# Editing an antibody Fv against a sporulation protein

The target was a sporulation protein from Bacillota: MGGLKDKAELLADRLELPPDALAGAVKLTVNGRRRVLIENHCGIITYEDTVIAVDCGGMKAVIRGDELTLGAMDKQDMLITGRILSIEFE

The starting binder was an antibody Fv: VH: EVKLEESGGGLVQPGGSMKLSCVASGFTFSDFIFNWVRQSPEKGLEWVAEIKSKSRSYGTHYAESVKGRFTISRDDSKSSVYLQMNNLRPEDTGIYYCTRQEQIQFEYWGQGTLVTVSA VL: DIVLTQSPASLAVSLGQRATISCRASESLTDFHLSYLNWFQQKPGQPPKLLIYSRDQLASGVPARFSGSGSGTDFSLNIHPMEEDDIAMYFCQQRMDGRRTFGGGTKLEIK

Structure prediction before any mutation:
């Protein structure tokens, strides 16, 4: 790593961070007690059938319930499904 | 380096039984969900069975076509996944792959073991 | 079961050109804006390899010339530019509600 090209590549790597992790608050959309969409996540911390904890950039969202699973996920958003009993922020 | 190696395939007559094994290395086995997926020229790729991780209470799920005949199991102390197949039928013929599931995706696959069910 | 229909069954594309493979589902695979649709590549003599998950998310190590798009019941895998390393079978796969089914596959060759 050296020179201007190497610095540009290092900067591009840092700029590949999800913009939502750096820019905005997490947004949770809860649809009944069966589905929660988490926007602007920073990844999964805990993935168990009774608890899923999600990193939200300086805090975490803790979803507790039964039969919890990921429905779908991308770099910015994730959908959690199951029987949701509580949602806490830590 | 993640490795998955299946074994136990071969020729079996209809109505027979067979047990497949998948030995894993290169990662903390107990943290992961495993699946069996089979492939045949006639039916293509078919998901067969899932066994969940220790943290998800080792839950199991089966494709409808194999429910009641196949049993997925695991032994975390041996880093192994198993598929017990009973009352085998010609339509069960195919290459059986063991997969390691990364949360929701099948990211690592073994090379497969061939099962042939024929009279 | 959700049926996935791939088209075409076989496709020949000149080097450097665009290859497009379609996958149509019998039910919607999209919930909110997230889609339960993956793409796999299988080269001769090898197991399948994950290319794309959740419609458009590249798996680790997959080059940017692969892309996915679509929503609802209609999805596409796009390869541009086409390279020799891309000669393979391609499968779509859905995982809605824990059920998993695969498309019938598309054979991609060099024209």
């Amino acid at each position: 790593m050296g020179g201007l090209k190497d610095k540009a590549e290092l900067l591009a790597d840092r700029l590949e961070l999800p913009p939502d992790a750096l820019a905005g608050a997490v947004k949770l959309t809860v649809n009944g007690r069966r589905r929660v969409l988490i926007e602007n996540h920073c990844g999964i911390i805990t993935y168990e059938d009774t608890v899923i904890a999600v990193d939200c950039g300086g805090m975490k969202a803790v979803i507790r319930g039964d039969e919890l699973t990921l429905g779908a996920m991308d770099k910015q958003d994730m959908l959690i499904t199951g029987r949701i009993l509580s949602i806490e922020f830590e | 380096e993640v490795k998955l190696e299946e074994s136990g395939g071969g020729l079996v007559q209809p109505g027979g039984s067979m047990k497949l094994s998948c030995v894993a290395s290169g990662f903390t086995f107990s943290d992961f969900i495993f699946n069996w997926v089979r492939q045949s020229p006639e039916k293509g790729l078919e998901w067969v069975a899932e066994i969940k991780s220790k943290s998800r209470s080792y839950g199991t799920h089966y494709a409808e076509s194999v429910k009641g005949r196949f049993t997925i199991s695991r032994d975390d102390s041996k880093s192994s996944v198993y598929l017990q197949m009973n009352n085998l039928r010609p339509e069960d013929t195919g290459i059986y792959y063991c997969t390691r599931q990364e949360q929701i995706q099948f990211e690592y696959w073994g090379q497969g073991t061939l099962v042939t069910v024929s009279a | 079961d959700i049926v996935l229909t791939q088209s075409p069954a076989s496709l020949a594309v000149s080097l450097g050109q665009r290859a497009t493979i379609s996958c149509r589902a019998s039910e919607s695979l999209t919930d909110f804006h997230l889609s339960y649709l993956n793409w796999f590549q299988q080269k001769p003599g090898q197991p399948p390899k994950l290319l794309i998950y959740s419609r458009d998310q590249l798996a680790s190590g997959v080059p940017a010339r692969f892309s996915g798009s679509g929503s609802g019941t209609d999805f596409s895998l796009n390869i541009h530019p086409m390279e020799e390393d891309d000669i393979a079978m391609y499968f779509c796969q859905q995982r809605m509600d824990g059920r998993r089914t695969f498309g019938g596959g598309t054979k991609l060759e060099i024209k």

The site lay mostly on β-strands. In the starting design, CDR-H2 met the target's Tyr47, Glu48 and Asp49, while CDR-H3, CDR-L2 and CDR-L3 lined the stretch from Leu70 to Lys75. CDR-L1 covered Leu37 and Leu79, beside the charged Arg35 and Asp77. Binder residues are marked VH or VL and numbered sequentially along each chain; unmarked residues are the target's.

Every structure and binding outcome here was computed, and none was measured.

## 1. VH S55G and VH Q103Y

The candidate with VH S55G and VH Q103Y was predicted to bind more strongly than the starting design, and became the working design. VH Gln103, in CDR-H3, had only grazed the target, whereas tyrosine packed against Ile44, Tyr47 and Leu70, a largely nonpolar surface suited to an aromatic ring. In CDR-H2, VH Gly55 traded serine's packing on Glu48 for a main-chain hydrogen bond with Asp49. Either edit could have supplied the gain.

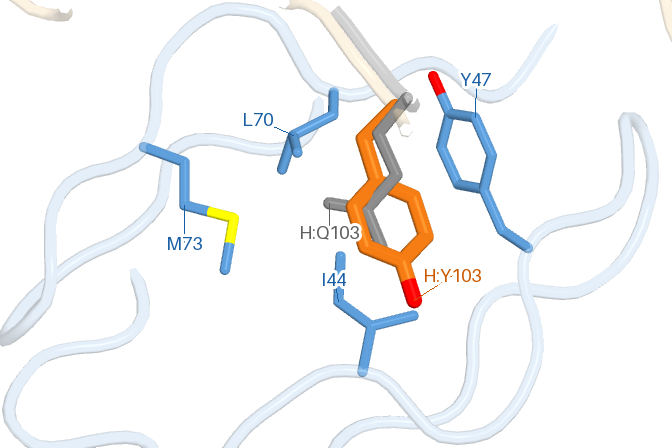
VH Q103Y beside Ile44, Tyr47, Leu70 and Met73, with the old side chain gray, the new one orange and target residues blue. The close-ups each come from a single predicted structure, whose polar contacts are dashed; the text follows the consensus of the predictions, so the two can differ.

## 2. VH S57A and VL S54P

Together, VH S57A and VL S54P greatly weakened the predicted interaction and were dropped. VH Ser57 had hydrogen-bonded to Asp49, and VL Ser54 to the Met73 backbone. Alanine and proline have no hydroxyl, and both bonds disappeared. These losses probably outweighed gains elsewhere, including a salt bridge from VL Arg55 to Asp74.

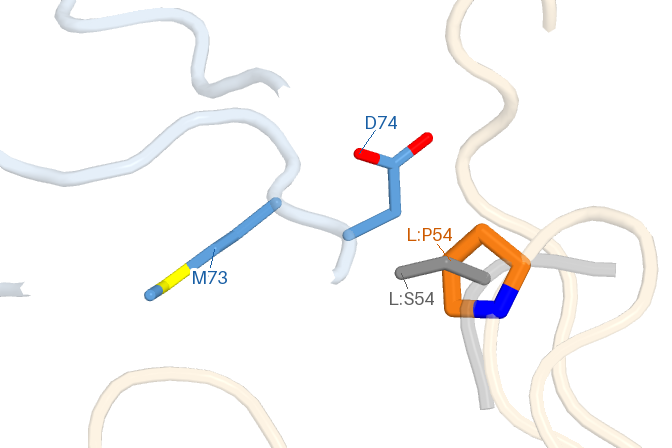
VL S54P beside Met73 and Asp74.

## 3. VH I33L and VL Y53I

The edits VH I33L and VL Y53I seemed to hurt modelled binding and were not kept. VH Leu33 lost isoleucine's faint contact with Tyr47, and framework residue VL Ile53 no longer brushed Asp74 or Lys75. Hydrogen bonds from VL Gln57 to the Lys75 backbone and from VL Arg95 to the Leu70 backbone also vanished, suggesting that peripheral residues helped position their neighbors.

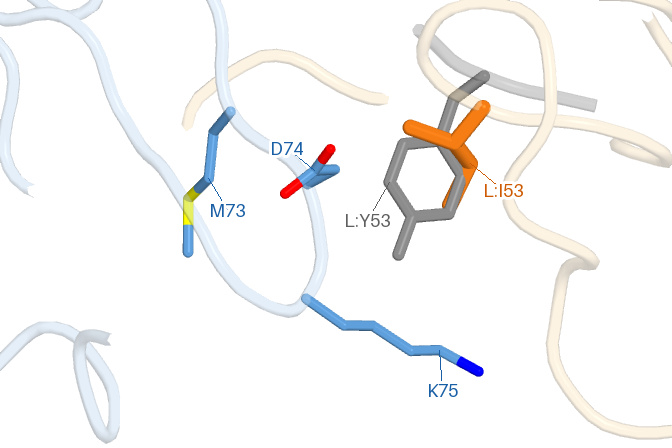
VL Y53I beside Met73, Asp74 and Lys75.

## 4. VH G55S and VL D31W

With VH G55S and VL D31W, predicted binding declined steeply, and the working design stood. The candidate could not be placed reliably on the target, so its contacts were unknown. Serine had been present at VH 55 in the starting complex, making the tryptophan the likelier cause: it was bulky and could not reproduce VL Asp31's salt bridge with Arg35.

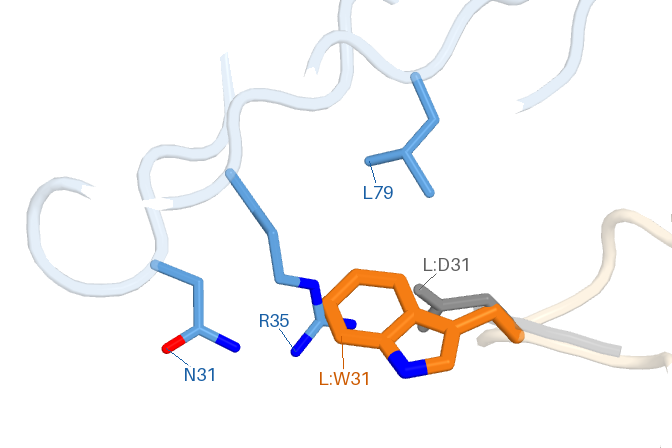
VL D31W near Asn31, Arg35 and Leu79, with the candidate laid onto the working design's pose.

## 5. VH R56F and VH Y103L

The candidate with VH R56F and VH Y103L performed far worse than the working design in prediction and was set aside. Both new side chains packed against the same residues as before, but phenylalanine could not make arginine's hydrogen bonds to the Glu48 and Leu68 backbones. The binder also shifted, perhaps because leucine filled the space against Ile44, Tyr47 and Leu70 differently from a flat ring.

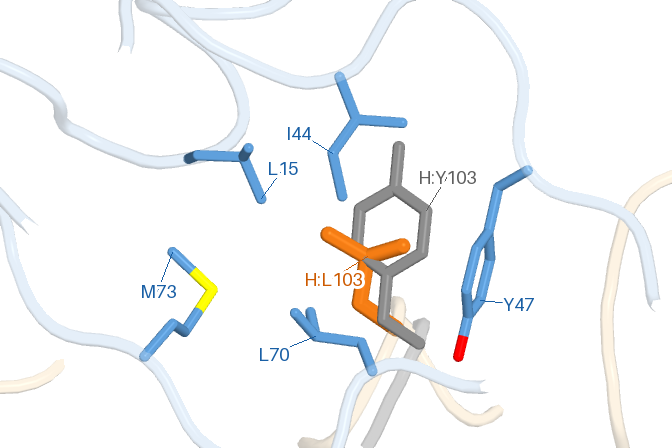
VH Y103L among Ile44, Tyr47, Leu70 and Met73, with the old binder laid onto the new pose.

## 6. VH G55R and VL L34M

The candidate combining VH G55R and VL L34M was expected to bind much less strongly and was discarded. VH Arg55 formed a salt bridge with Glu48 but lost the main-chain bond to Asp49. VL Met34, in CDR-L1, reached Leu37 and Met73 while giving up leucine's contact with Met78. These exchanges did not readily explain so large a decline.

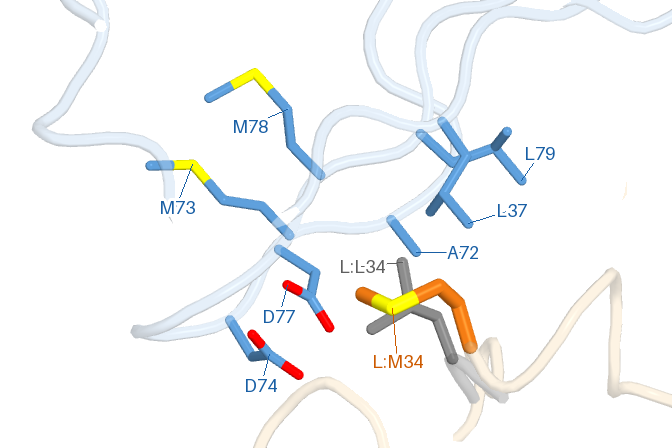
VL L34M among Leu37, Ala72, Met73, Asp74, Asp77 and Met78.

## 7. VH R56K and VH Y103F

Although chemically conservative, VH R56K and VH Y103F sharply weakened the modelled interaction and were not retained. VH Lys56 kept the bond to the Leu68 backbone, lost the one to Glu48 and gained a salt bridge with Asp49. VH Phe103 kept tyrosine's packing partners. The missing tyrosine hydroxyl may have mattered, but it had shown no hydrogen bond to the target, and the cause remained unclear.

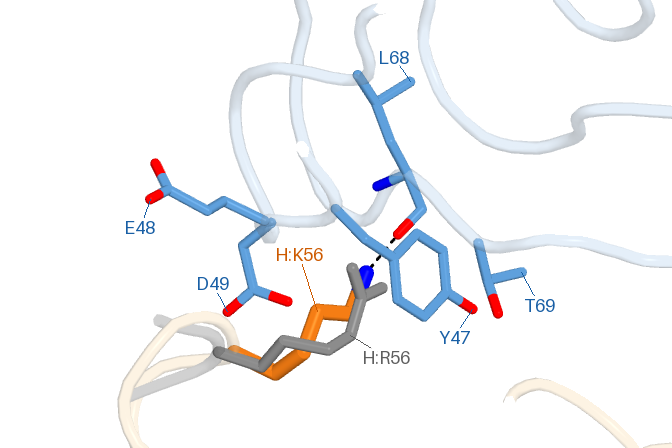
VH R56K beside Tyr47, Glu48, Asp49 and Leu68.

## 8. VL D31Y and VL H33Y

The pair VL D31Y and VL H33Y appeared very damaging to predicted binding, leaving the working design unchanged. No dependable binding position emerged. VL Asp31 had paired with Arg35, and VL His33 had packed on Leu37 and hydrogen-bonded to Asp77. Tyrosines removed the negative charge and added bulk, plausibly spoiling the fit of CDR-L1.

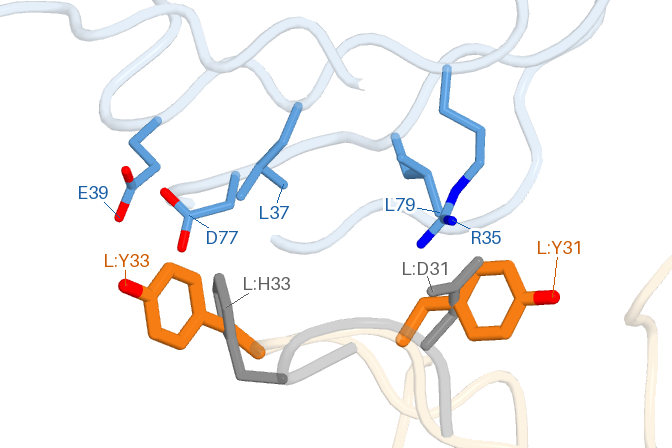
VL D31Y and VL H33Y near Arg35, Leu37, Asp77 and Leu79, with the candidate laid onto the working design's pose.

## 9. VH I33W, VH R56H and VL D31E

When VH I33W, VH R56H and VL D31E were introduced, predicted binding improved, and this candidate became the working design. In CDR-H1, the larger VH Trp33 turned a glancing contact with Tyr47 into aromatic packing. VH His56 kept arginine's packing and its bond to the Leu68 backbone, though not to Glu48. VL Glu31 preserved the salt bridge with Arg35 and also packed against it. VH Ile104 lost contact with Leu70. No single edit could be credited.

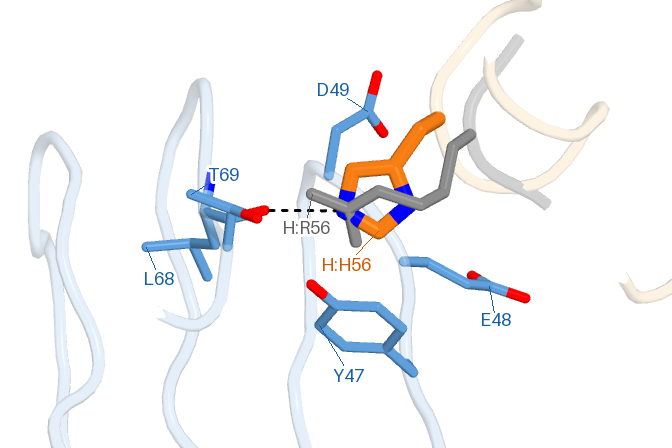
VH R56H beside Tyr47, Glu48, Asp49 and Leu68.

## 10. VH S57Q and VL H33F

In the model, the candidate with VH S57Q and VL H33F fared far worse than the working design and was dropped. Its placement on the target was uncertain. Phenylalanine could not replace histidine's hydrogen bond to Asp77, and glutamine may have been too long to take over serine's bond to Asp49.

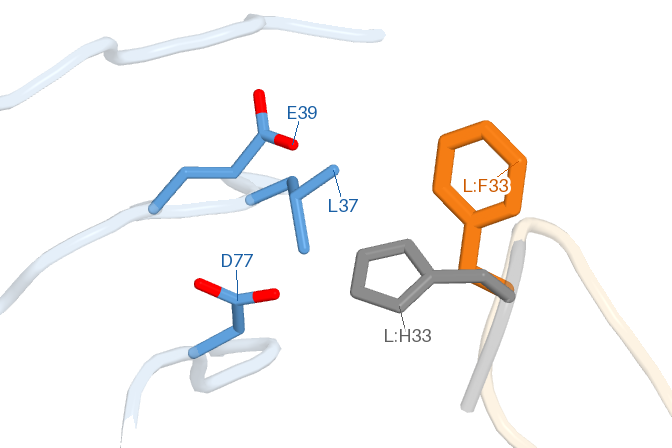
VL H33F near Leu37, Glu39 and Asp77, with the candidate laid onto the working design's pose.

## 11. VH K52R and VH I104V

The candidate carrying VH K52R and VH I104V was predicted to bind more strongly and took over as the working design. VH Arg52 just reached Thr69, where lysine had made no lasting contact. VH Ile104 had by now been packing only on Met73; valine added Ala72, and neighboring VH Tyr103 gained Met73. The smaller side chain may have let CDR-H3 settle closer, although neither edit was tested alone.

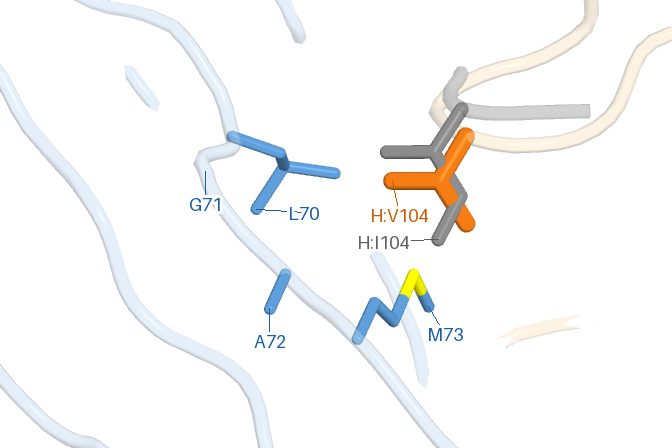
VH I104V beside Leu70, Gly71, Ala72 and Met73.

## 12. VH G55S and VH H56F

Making VH G55S and VH H56F left the predicted interaction about the same, so neither was adopted. VH Ser55 kept the main-chain bond with Asp49 and packed on Glu48. VH Phe56 retained histidine's packing but lost the bond to Leu68, and VH Val104 slipped off Ala72. Both substitutions thus looked tolerable here, pointing to their partner edits as the likelier problems in candidates 4 and 5.

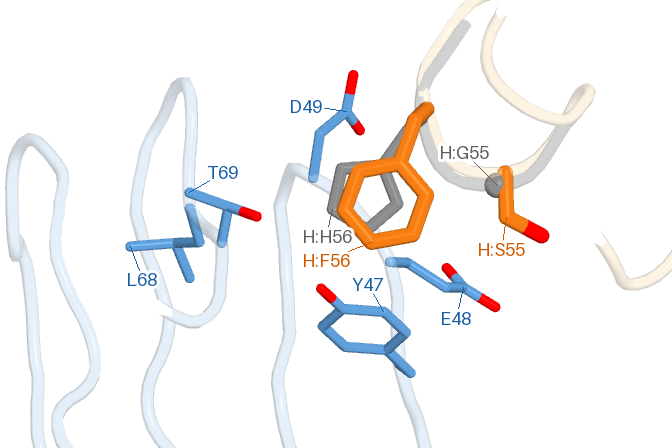
VH G55S and VH H56F beside Tyr47, Glu48, Asp49 and Leu68.

## 13. VH G55D and VH S57E

The edits VH G55D and VH S57E seemed to harm computed binding and were left out. VH Asp55 kept the main-chain bond with Asp49 but brought a carboxylate close to Glu48. VH Glu57 replaced serine's hydrogen bond with a like charge beside Asp49. Repulsion from this acidic patch was the probable cause.

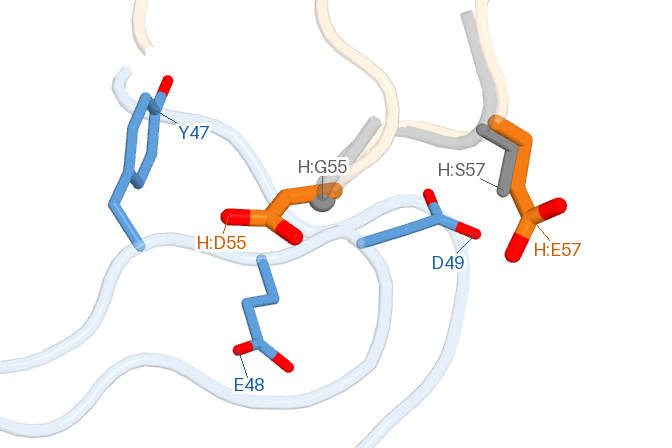
VH G55D and VH S57E beside Tyr47, Glu48 and Asp49.

## 14. VH W33M, VH Y103W and VL L34R

After VH W33M, VH Y103W and VL L34R, predicted binding fell sharply, and the working design stayed. The binder adopted a different pose. VH Met33 still touched Tyr47, but VH Trp103 lay against His41, Met73, Asp74 and Lys75, away from Ile44, Tyr47 and Leu70. VL Arg34 left Ala72 and Met78 and formed salt bridges with Glu39 and Asp77. These apparently could not compensate for the lost nonpolar fit.

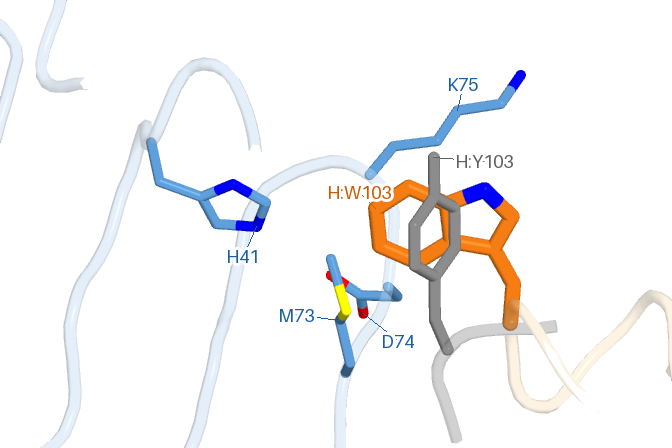
VH Y103W near His41, Met73, Asp74 and Lys75, with the old binder laid onto the new pose.

## 15. VL H33S, VL Y53H and VL R95L

The candidate with VL H33S, VL Y53H and VL R95L did worse than the working design in prediction and was not kept. The short VL Ser33 lost histidine's packing on Leu37 and Glu39 and its bond to Asp77. VL His53 only skimmed Met73. In CDR-L3, VL Leu95 could not make arginine's hydrogen bonds to the Leu70 and Gly71 backbones. The lost polar contacts probably drove the decline.

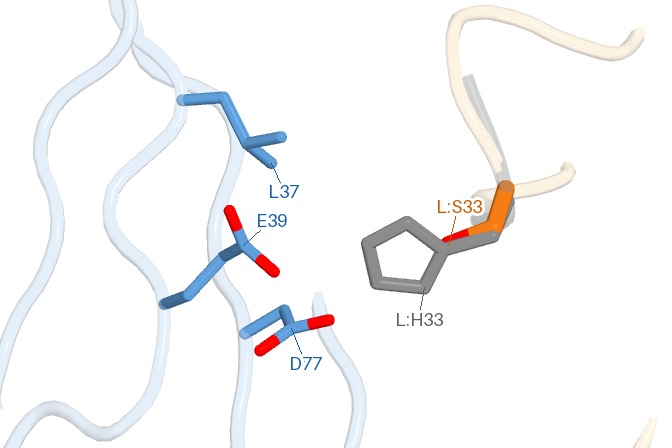
VL H33S beside Leu37, Glu39 and Asp77.

## The resulting design

Candidate 11 was the best overall, with a confidently modelled interface and far stronger predicted binding than the starting design. It carried VH I33W, K52R, S55G, R56H, Q103Y and I104V, together with VL D31E.

Its sequence was: VH: EVKLEESGGGLVQPGGSMKLSCVASGFTFSDFWFNWVRQSPEKGLEWVAEIRSKGHSYGTHYAESVKGRFTISRDDSKSSVYLQMNNLRPEDTGIYYCTRQEYVQFEYWGQGTLVTVSA VL: DIVLTQSPASLAVSLGQRATISCRASESLTEFHLSYLNWFQQKPGQPPKLLIYSRDQLASGVPARFSGSGSGTDFSLNIHPMEEDDIAMYFCQQRMDGRRTFGGGTKLEIK

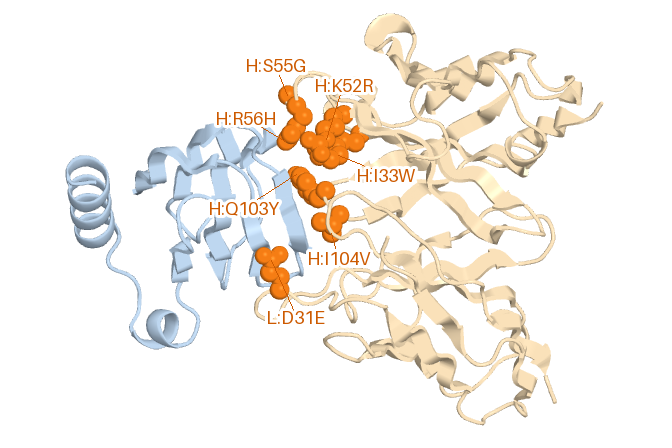
The final complex, with the target pale blue, the binder pale orange and side chains that differ from the start as orange spheres.

## What the target wanted

Because edits always came in groups, each preference was an inference. The predictions favored nonpolar packing around Tyr47 and the Leu70–Met73 strand: tyrosine at VH 103, tryptophan at VH 33, a compact valine at VH 104 and leucine at VL 34. Unedited VL Phe32 and VL Tyr36 extended that cover to Leu37, Leu79 and Gly71.

Around this packing, they favored an acidic residue at VL 31 for Arg35, histidine at VL 33 for Asp77 and serine at VH 57 for Asp49. VL Ser54, VL Gln57 and VL Arg95 supplied hydrogen bonds to exposed target backbone. There was more latitude at VH 55 and VH 56, where glycine with histidine and serine with phenylalanine fared alike.

The predictions disfavored acids facing Glu48 and Asp49, bulky aromatics at VL 31, and every candidate that replaced VH Tyr103, VH Ser57, VL His33 or VL Leu34. New salt bridges did not rescue candidates that disturbed the existing packing or hydrogen bonds.